# Nanobody substitutions against a RelE/ParE family toxin

Target, a type II toxin-antitoxin system RelE/ParE family toxin from Gammaproteobacteria (possibly one domain of it): MSSSNLEFLDQAIDKYQKKNKRLLKFLIGRDLYSQLMSNPVFAEEVINSSFDPENRCYRGIGFKITNNEYELTFVTGD

Starting nanobody: QVQLVESGGGLVQSGDSLRLSCTASGRDIFFYAVGWYRQAPGKRRELVADISNDGRTNYADSVKGRFTISRDNTKDTVYLQMNSLKPEDTAVYYCNAKYYLDGKQYWGKGTQVTVSS

Here is the predicted structure of the unmutated complex.
Amino acid sequence: MSSSNLEFLDQAIDKYQKKNKRLLKFLIGRDLYSQLMSNPVFAEEVINSSFDPENRCYRGIGFKITNNEYELTFVTGD
Amino acid sequence: QVQLVESGGGLVQSGDSLRLSCTASGRDIFFYAVGWYRQAPGKRRELVADISNDGRTNYADSVKGRFTISRDNTKDTVYLQMNSLKPEDTAVYYCNAKYYLDGKQYWGKGTQVTVSS
């Protein structure tokens, strides 16, 4: 993908929000998270979202880090 | 992780049309760029067409104007509409899905297309 993994994450969030689904959180693999944190836009938003690392958010959506290297899973309130 | 099943192949005559389908299971196809490849006996597998998750397409020169790739993410399916078929289009056609986030590729088992003169 000529675009970054952050662009893909944003596309995926947009897709799930347009379907009238309530995004409760997303699950993000450790390697994907590490790559995203190297992007200053993502890192700044995440760090500024909470003083507590367990409550950090991106675009207002909470997330949990998993051991599956490149996991991206969306949890919806359906 | 994702499994791909091709369908729609068969024996047709020159000038006929066929529509191939590639249906994904296990994951949302939105997470993948999808391509159709083909391999004729004695030849290398070659890209026929690909389509991005947002619908941007690319075609091999040999099929431009005759083949159309499309995707329906609500059905987890990618199509290859093949018009004006020629004997040189005879091949096994394979679906390929590339996961955007890590670049891993997944292949279907293929479907045979045979075009008689």
């Amino acid at each position: 993908m000529s675009s970054s993994n952050l662009e893909f994450l944003d596309q995926a969030i947009d897709k799930y929000q347009k379907k009238n689904k309530r995004l409760l959180k997303f699950l993000i693999g450790r390697d994907l998270y590490s790559q995203l944190m190297s992007n200053p836009v993502f890192a700044e938003e995440v760090i500024n979202s909470s003083f507590d690392p367990e409550n950090r958010c991106y675009r207002g959506i909470g997330f949990k880090i998993t051991n599956n290297e490149y996991e991206l899973t969306f949890v919806t309130g359906d | 992780q994702v499994q791909l099943v091709e369908s729609g192949g068969g024996l047709v005559q020159s000038g006929d049309s066929l529509r191939l389908s590639c249906t994904a299971s296990g994951r949302d196809i939105f997470f993948y760029a999808v391509g159709w490849y083909r391999q004729a006996p004695g030849k290398r597998r070659e890209l026929v067409a690909d389509i991005s998750n947002d619908g941007r397409t690319n075609y091999a020169d040999s099929v431009k104007g005759r083949f159309t790739i499309s995707r329906d993410n609500t059905k987890d399916t990618v199509y290859l509409q093949m018009n004006s078929l020629k004997p040189e289009d005879t091949a096994v056609y394979y679906c390929n899905a590339k996961y955007y986030l890590d670049g891993k590729q997944y292949w279907g088992k293929g479907t045979q297309v045979t075009v008689s003169s």

The site combines target helix residues, including Asn5, Phe8, Gln11, Ala12, Lys15 and Leu32, with strand residues Leu72 and Phe74 and loop residue Tyr70. All three of the nanobody's binding loops, CDR1, CDR2 and CDR3, reach it. Numbering runs sequentially along each chain rather than following an antibody scheme.

Every structure and every effect on binding here comes from a computer prediction, not a measurement. Each step makes substitutions in the template, the best nanobody so far, and compares the result with it.

## Step 1

Q: What do Asp28Asn in CDR1 and Leu101Met in CDR3 do together?

A: They are predicted to weaken binding greatly. In the template, Asp28 forms a salt bridge with target Lys15, and Leu101 nestles against target Asn5, Phe8, Leu32 and Leu72. The variant cannot be placed reliably. Losing the negative charge could be responsible, as could the more flexible methionine, and this step cannot separate them.

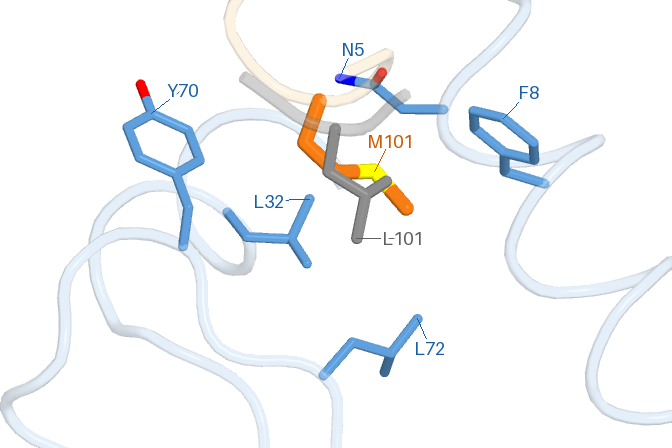
Leu101Met near target Asn5, Phe8, Leu32, Tyr70 and Leu72, with the old side chain gray, the new one orange and target residues blue. In every panel, a dashed line is a polar contact in that particular model; the discussion ignores those that don't recur across predictions.

## Step 2

Q: How does Phe31Lys in CDR1 affect binding?

A: Predicted affinity falls sharply. Phe31 lies against a hydrophobic patch made of target Phe8, Leu72 and Phe74, and with lysine no dependable arrangement emerges. The likely problem is a charge placed among nonpolar groups that cannot compensate for the water it sheds.

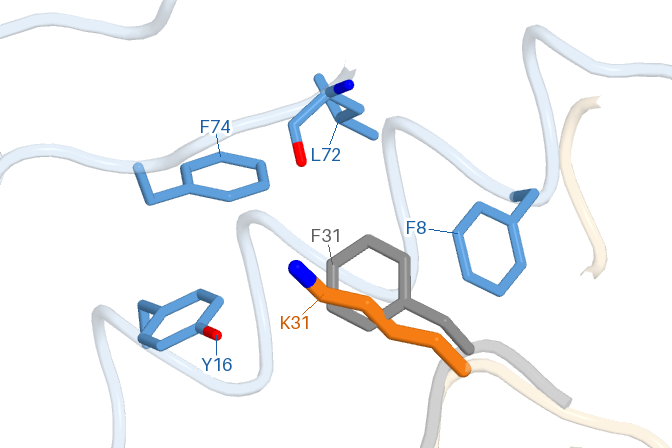
Phe31Lys, overlaid on the template's pose, with target Phe8, Tyr16, Leu72 and Phe74.

## Step 3

Q: What follows from Phe30Ile, also in CDR1?

A: A large drop in predicted affinity follows. Phe30 rests along the target helix, touching Phe8, Gln11, Ala12 and Lys15, whereas the isoleucine variant has no clear binding position. Isoleucine is still hydrophobic, but its shorter, branched shape probably cannot cover the same surface as a flat ring.

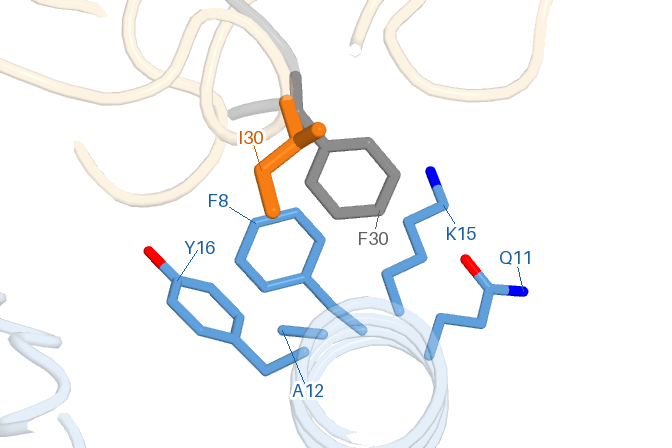
Phe30Ile beside target Phe8, Gln11, Ala12, Lys15 and Tyr16.

## Step 4

Q: What is the effect of Asn53Thr in CDR2 with Tyr100Phe in CDR3?

A: Predicted affinity is about unchanged, and the template stays. Asn53 hydrogen-bonds to target Gln11, while Thr53 touches target Phe8 instead. Phe100 keeps the tyrosine's contact with target Phe8 and also meets target Met1. Either both substitutions matter little or their effects cancel.

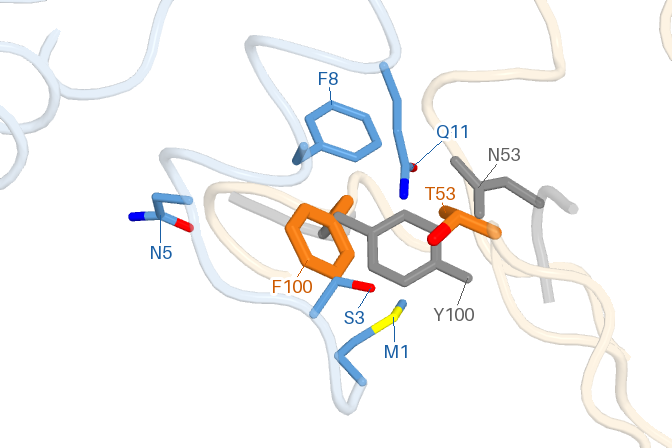
Tyr100Phe and Asn53Thr with target Met1, Ser3, Asn5, Phe8 and Gln11.

## Step 5

Q: How does the nanobody fare with Phe30Leu?

A: This substitution is predicted to weaken binding severely. Phe30's fit against target Phe8, Gln11, Ala12 and Lys15 gives way to an uncertain placement. Leucine branches farther from the backbone than isoleucine yet fares similarly, suggesting that the missing ring matters more than the branch point.

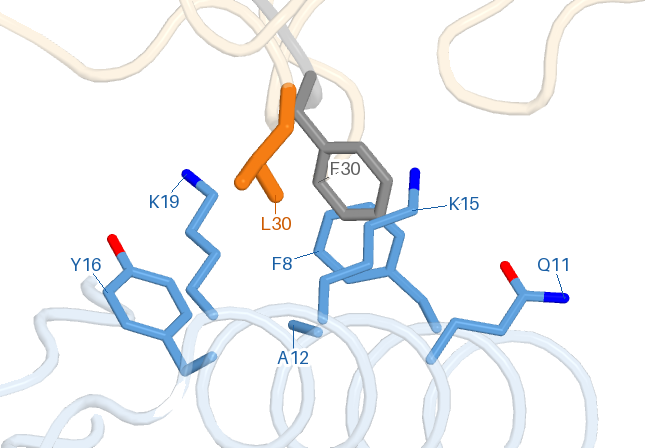
Phe30Leu among target Phe8, Gln11, Ala12, Lys15, Tyr16 and Lys19.

## Step 6

Q: What happens with Asp102Tyr in CDR3?

A: Predicted affinity falls steeply. Asp102 leans on target Tyr70, and although a tyrosine might in principle stack there, the variant yields no trustworthy complex. That modest contact does not explain so large a loss. Aspartate may help shape the CDR3 loop, or the ring may be too bulky.

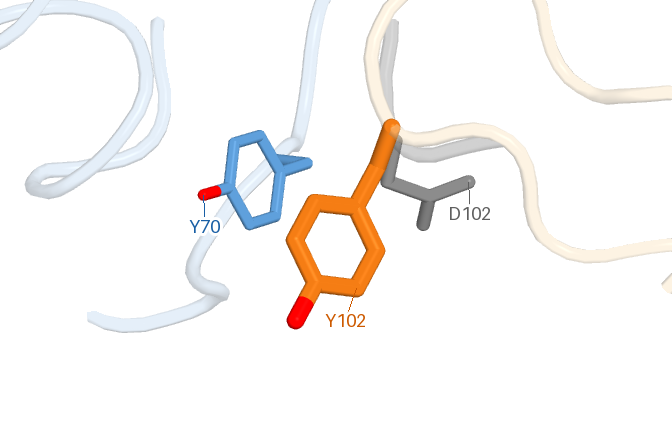
Asp102Tyr next to target Tyr70.

## Step 7

Q: What comes of combining Phe30Ala and Phe31Leu?

A: The pair is predicted to weaken binding by a wide margin. The original rings cover the target from Lys15 and Phe8 on the helix to Leu72 and Phe74 on the strand. With both replaced, the nanobody's position is unresolved. Smaller side chains presumably leave that surface poorly filled, though the share of each is unknown.

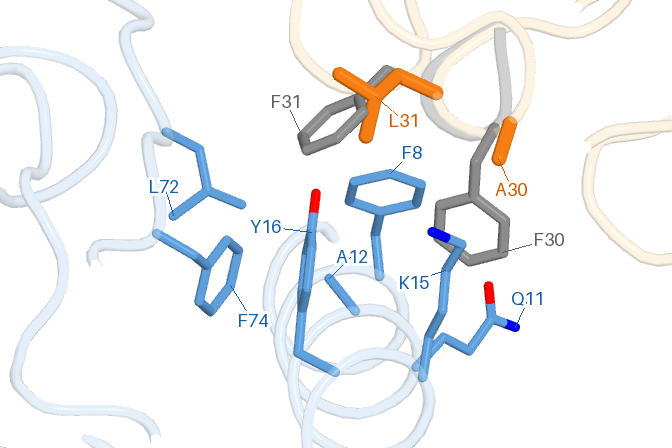
Phe31Leu and Phe30Ala, superimposed on the template's pose, with target Phe8, Gln11, Ala12, Lys15, Tyr16, Leu72 and Phe74.

## Step 8

Q: How does Leu101Phe in CDR3 affect binding?

A: Predicted affinity rises sharply, and this variant becomes the template. Phe101 retains the leucine's contacts with target Asn5, Phe8, Leu32 and Leu72 and extends to target Tyr70. The larger ring probably fills this mostly hydrophobic space between helix and strand more completely. Elsewhere, binder Tyr99 gains a hydrogen bond to the backbone of target Leu72, while binder Asn53 loses its bond to target Gln11.

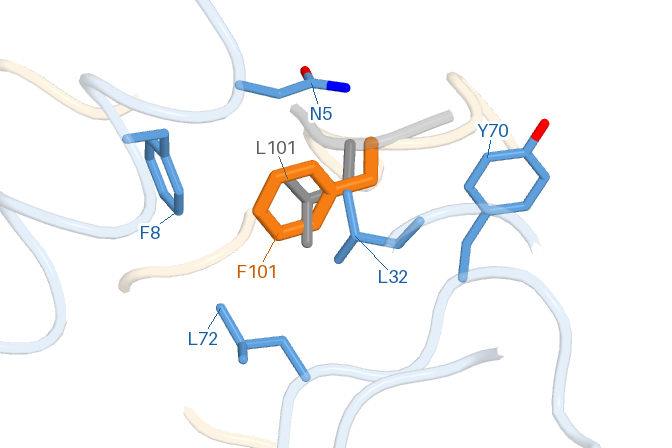
Leu101Phe among target Asn5, Phe8, Leu32, Tyr70 and Leu72.

## Step 9

Q: What does Tyr99Lys in CDR3 do?

A: It is predicted to weaken binding greatly. Tyr99 lies against target Tyr70 and hydrogen-bonds to the target backbone at Tyr70 and Leu72. The lysine variant finds no convincing fit. Lysine can donate hydrogen bonds, but its flexible, charged chain is probably a poor stand-in for a rigid ring carrying a hydroxyl.

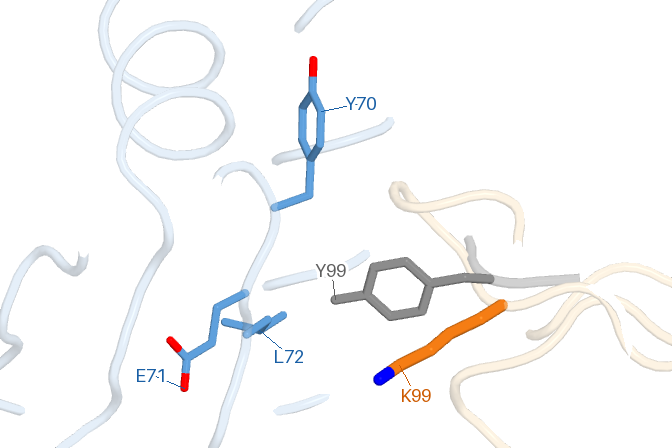
Tyr99Lys beside target Tyr70, Glu71 and Leu72.

## Step 10

Q: What is the result of Phe30Asn together with Asp102Gly?

A: The result is a large fall in predicted affinity. Phe30 covers the target helix and Asp102 touches target Tyr70, but the variant's contacts cannot be assigned with confidence. Small, polar asparagine seems ill suited to replace the ring, and glycine may loosen CDR3. Neither effect is isolated here.

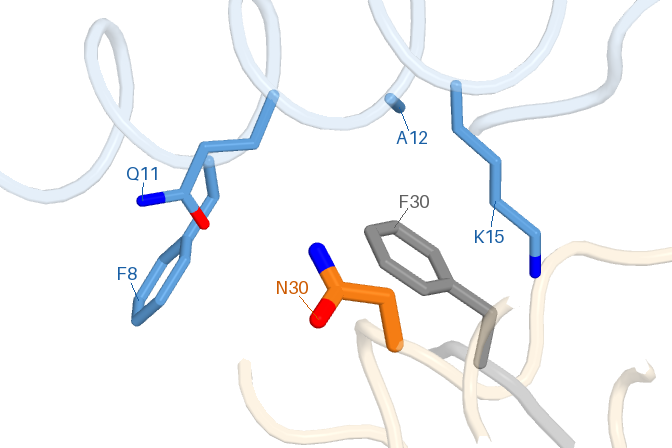
Phe30Asn with target Phe8, Gln11, Ala12 and Lys15.

## Step 11

Q: What do Asn53Tyr and Tyr100Phe do together?

A: They are predicted to strengthen binding, and both enter the template. Tyr53 touches target Phe8, as Asn53 does in the outgoing template, but offers a broader aromatic surface. Phe100 also stays against target Phe8, giving up Tyr100's hydrogen bond to the backbone of target Ser4. Binder Phe31 gains contact with target Ala12 and Tyr16.

The neutral result of step 4, which also includes Tyr100Phe, hints at a role for Tyr53. That template differs, however, so the credit stays with the pair.

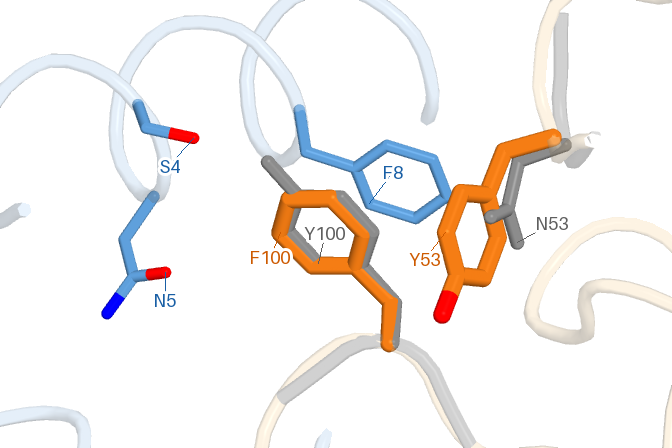
Tyr100Phe and Asn53Tyr near target Ser4, Asn5 and Phe8.

## Step 12

Q: How does Phe30Leu fare in the current template?

A: Predicted affinity again falls heavily. Where Phe30 sits snugly against target Phe8, Gln11, Ala12 and Lys15, Leu30 only grazes target Phe8, Ala12 and Tyr16. Binder Asp28 loses its salt bridge with target Lys15, and binder Phe31 loses target Ala12 and Tyr16. The ring at position 30 thus appears to hold its CDR1 neighbors in place too.

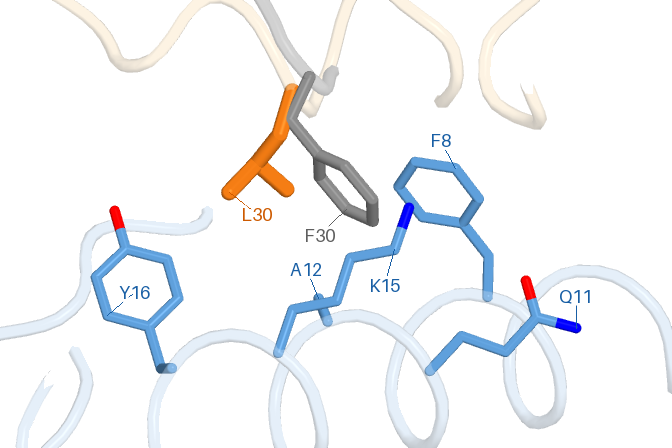
Phe30Leu alongside target Phe8, Gln11, Ala12, Lys15 and Tyr16.

## Step 13

Q: What is the effect of Gln105Asn in CDR3?

A: Predicted affinity holds roughly level, so the template is kept. Neither amide side chain makes lasting contact with the target, which probably explains why shortening it matters little. Binder Phe100 picks up a contact with target Ser4, without evident benefit.

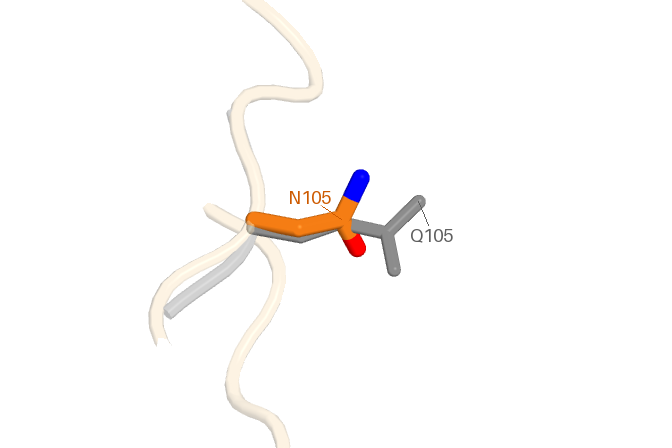
Gln105Asn, with no target residue near enough to be drawn.

## Step 14

Q: What follows from Tyr99Ile?

A: Binding is predicted to weaken drastically, and the modelled complex becomes unreliable. Isoleucine's side chain cannot make hydrogen bonds like those from Tyr99 to the target backbone at Tyr70 and Leu72, and it has no ring to lay against target Tyr70. Taken with the lysine result, this suggests the position needs both tyrosine's shape and its polarity.

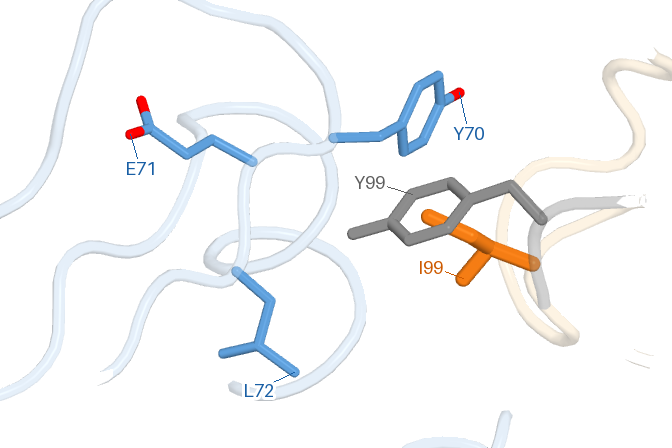
Tyr99Ile near target Tyr70, Glu71 and Leu72.

## Step 15

Q: What does Phe31Leu do on its own?

A: Predicted affinity falls a long way. Phe31 reaches target Phe8, Ala12, Tyr16, Leu72 and Phe74, whereas Leu31 keeps only Phe8. Binder Phe30 also loses its contact with target Phe8. Being nonpolar is apparently not enough, and spanning helix and strand seems to take the ring's reach.

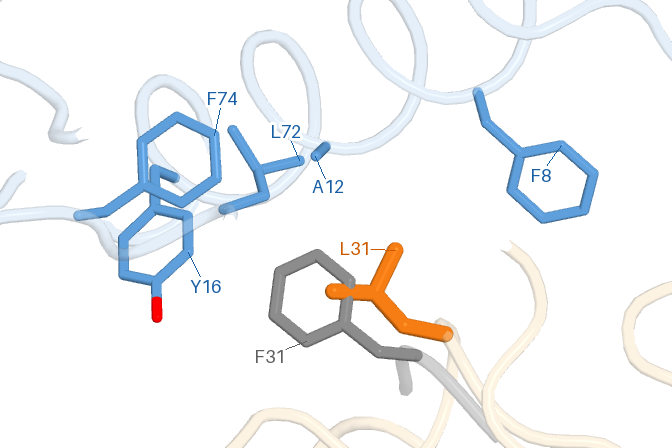
Phe31Leu among target Phe8, Ala12, Tyr16, Leu72 and Phe74.

## Step 16

Q: How do Phe100Leu and Phe101Leu act together?

A: They are predicted to weaken binding substantially. Both rings touch target Phe8, and Phe101 also meets target Asn5, Leu32, Tyr70 and Leu72. With leucines, no credible docking emerges. Reversing step 8 probably accounts for part of the loss, but the contribution of Leu100 cannot be separated.

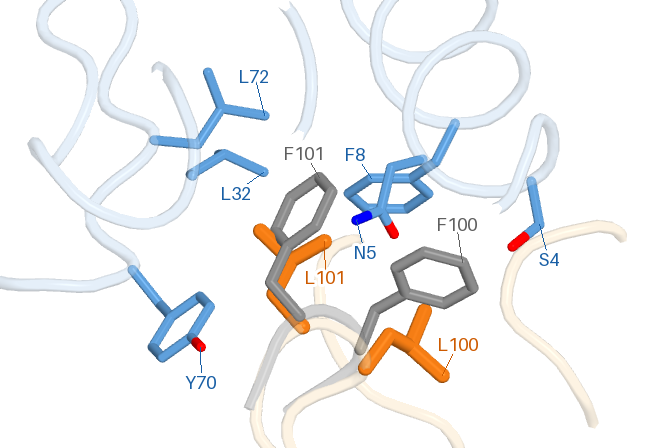
Phe101Leu and Phe100Leu with target Ser4, Asn5, Phe8, Leu32, Tyr70 and Leu72.

## Step 17

Q: What happens with Phe100Met?

A: Predicted affinity drops sharply. Met100 still touches target Phe8, as Phe100 does, but binder Phe30 and Phe31 both lose that residue, and binder Tyr99 loses its hydrogen bond to the backbone of target Leu72. A rigid ring here may brace the wider interface in a way that flexible methionine cannot.

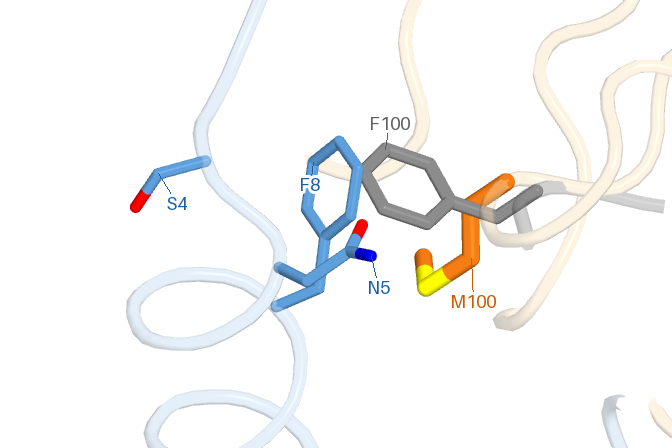
Phe100Met beside target Ser4, Asn5 and Phe8.

## Step 18

Q: How does Asp28Asn alone affect binding?

A: It is predicted to weaken binding greatly. In this template Asp28 forms a salt bridge with target Lys15 and a hydrogen bond with target Tyr16, while the variant has no well-defined placement. Asparagine is nearly the same size and can still hydrogen-bond, so the lost negative charge is the likely cause. It may also help explain step 1.

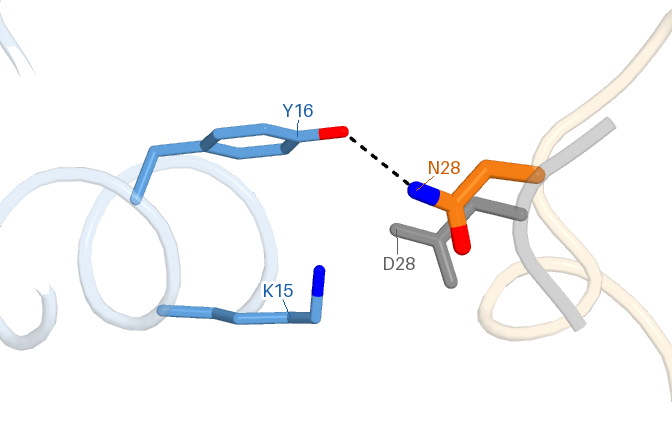
Asp28Asn near target Lys15 and Tyr16.

## The best design

The best design is the template from step 11, carrying Asn53Tyr, Tyr100Phe and Leu101Phe. Its predicted affinity is far above that of the starting nanobody, though its modelled interface is only moderately certain.

Final nanobody: QVQLVESGGGLVQSGDSLRLSCTASGRDIFFYAVGWYRQAPGKRRELVADISYDGRTNYADSVKGRFTISRDNTKDTVYLQMNSLKPEDTAVYYCNAKYFFDGKQYWGKGTQVTVSS

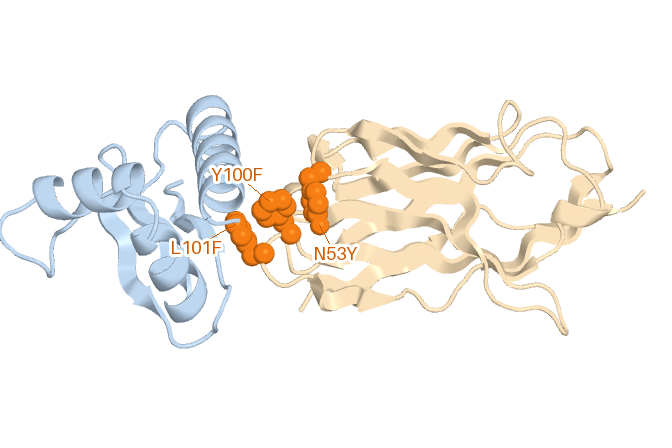
The whole final complex, with the target pale blue, the binder pale orange and the side chains that differ from the start as orange spheres.

## What this target wants from a binder

The predictions favor a cluster of aromatic rings around target Phe8. Binder Phe30 covers the helix, Phe31 spans helix and strand, and Phe101 fills the space by target Leu32, Tyr70 and Leu72. Position 100 favors a ring as well, and the best design pairs Phe100 with Tyr53.

Around that core, the predictions favor a negative charge at binder position 28 facing target Lys15, and tyrosine at 99 bonding to the target backbone at Tyr70 and Leu72. Asp102 is preferred over tyrosine, for unclear reasons. Binder Arg27 hydrogen-bonds to target Thr73 and the backbone of target Leu72, but its importance is untested.

The predictions argue against trading the rings at 30, 31, 99 or 100 for aliphatic side chains, putting lysine at 31 or 99, or neutralizing Asp28. At this site, they favor aromatic shape and well-placed polar groups over hydrophobicity alone.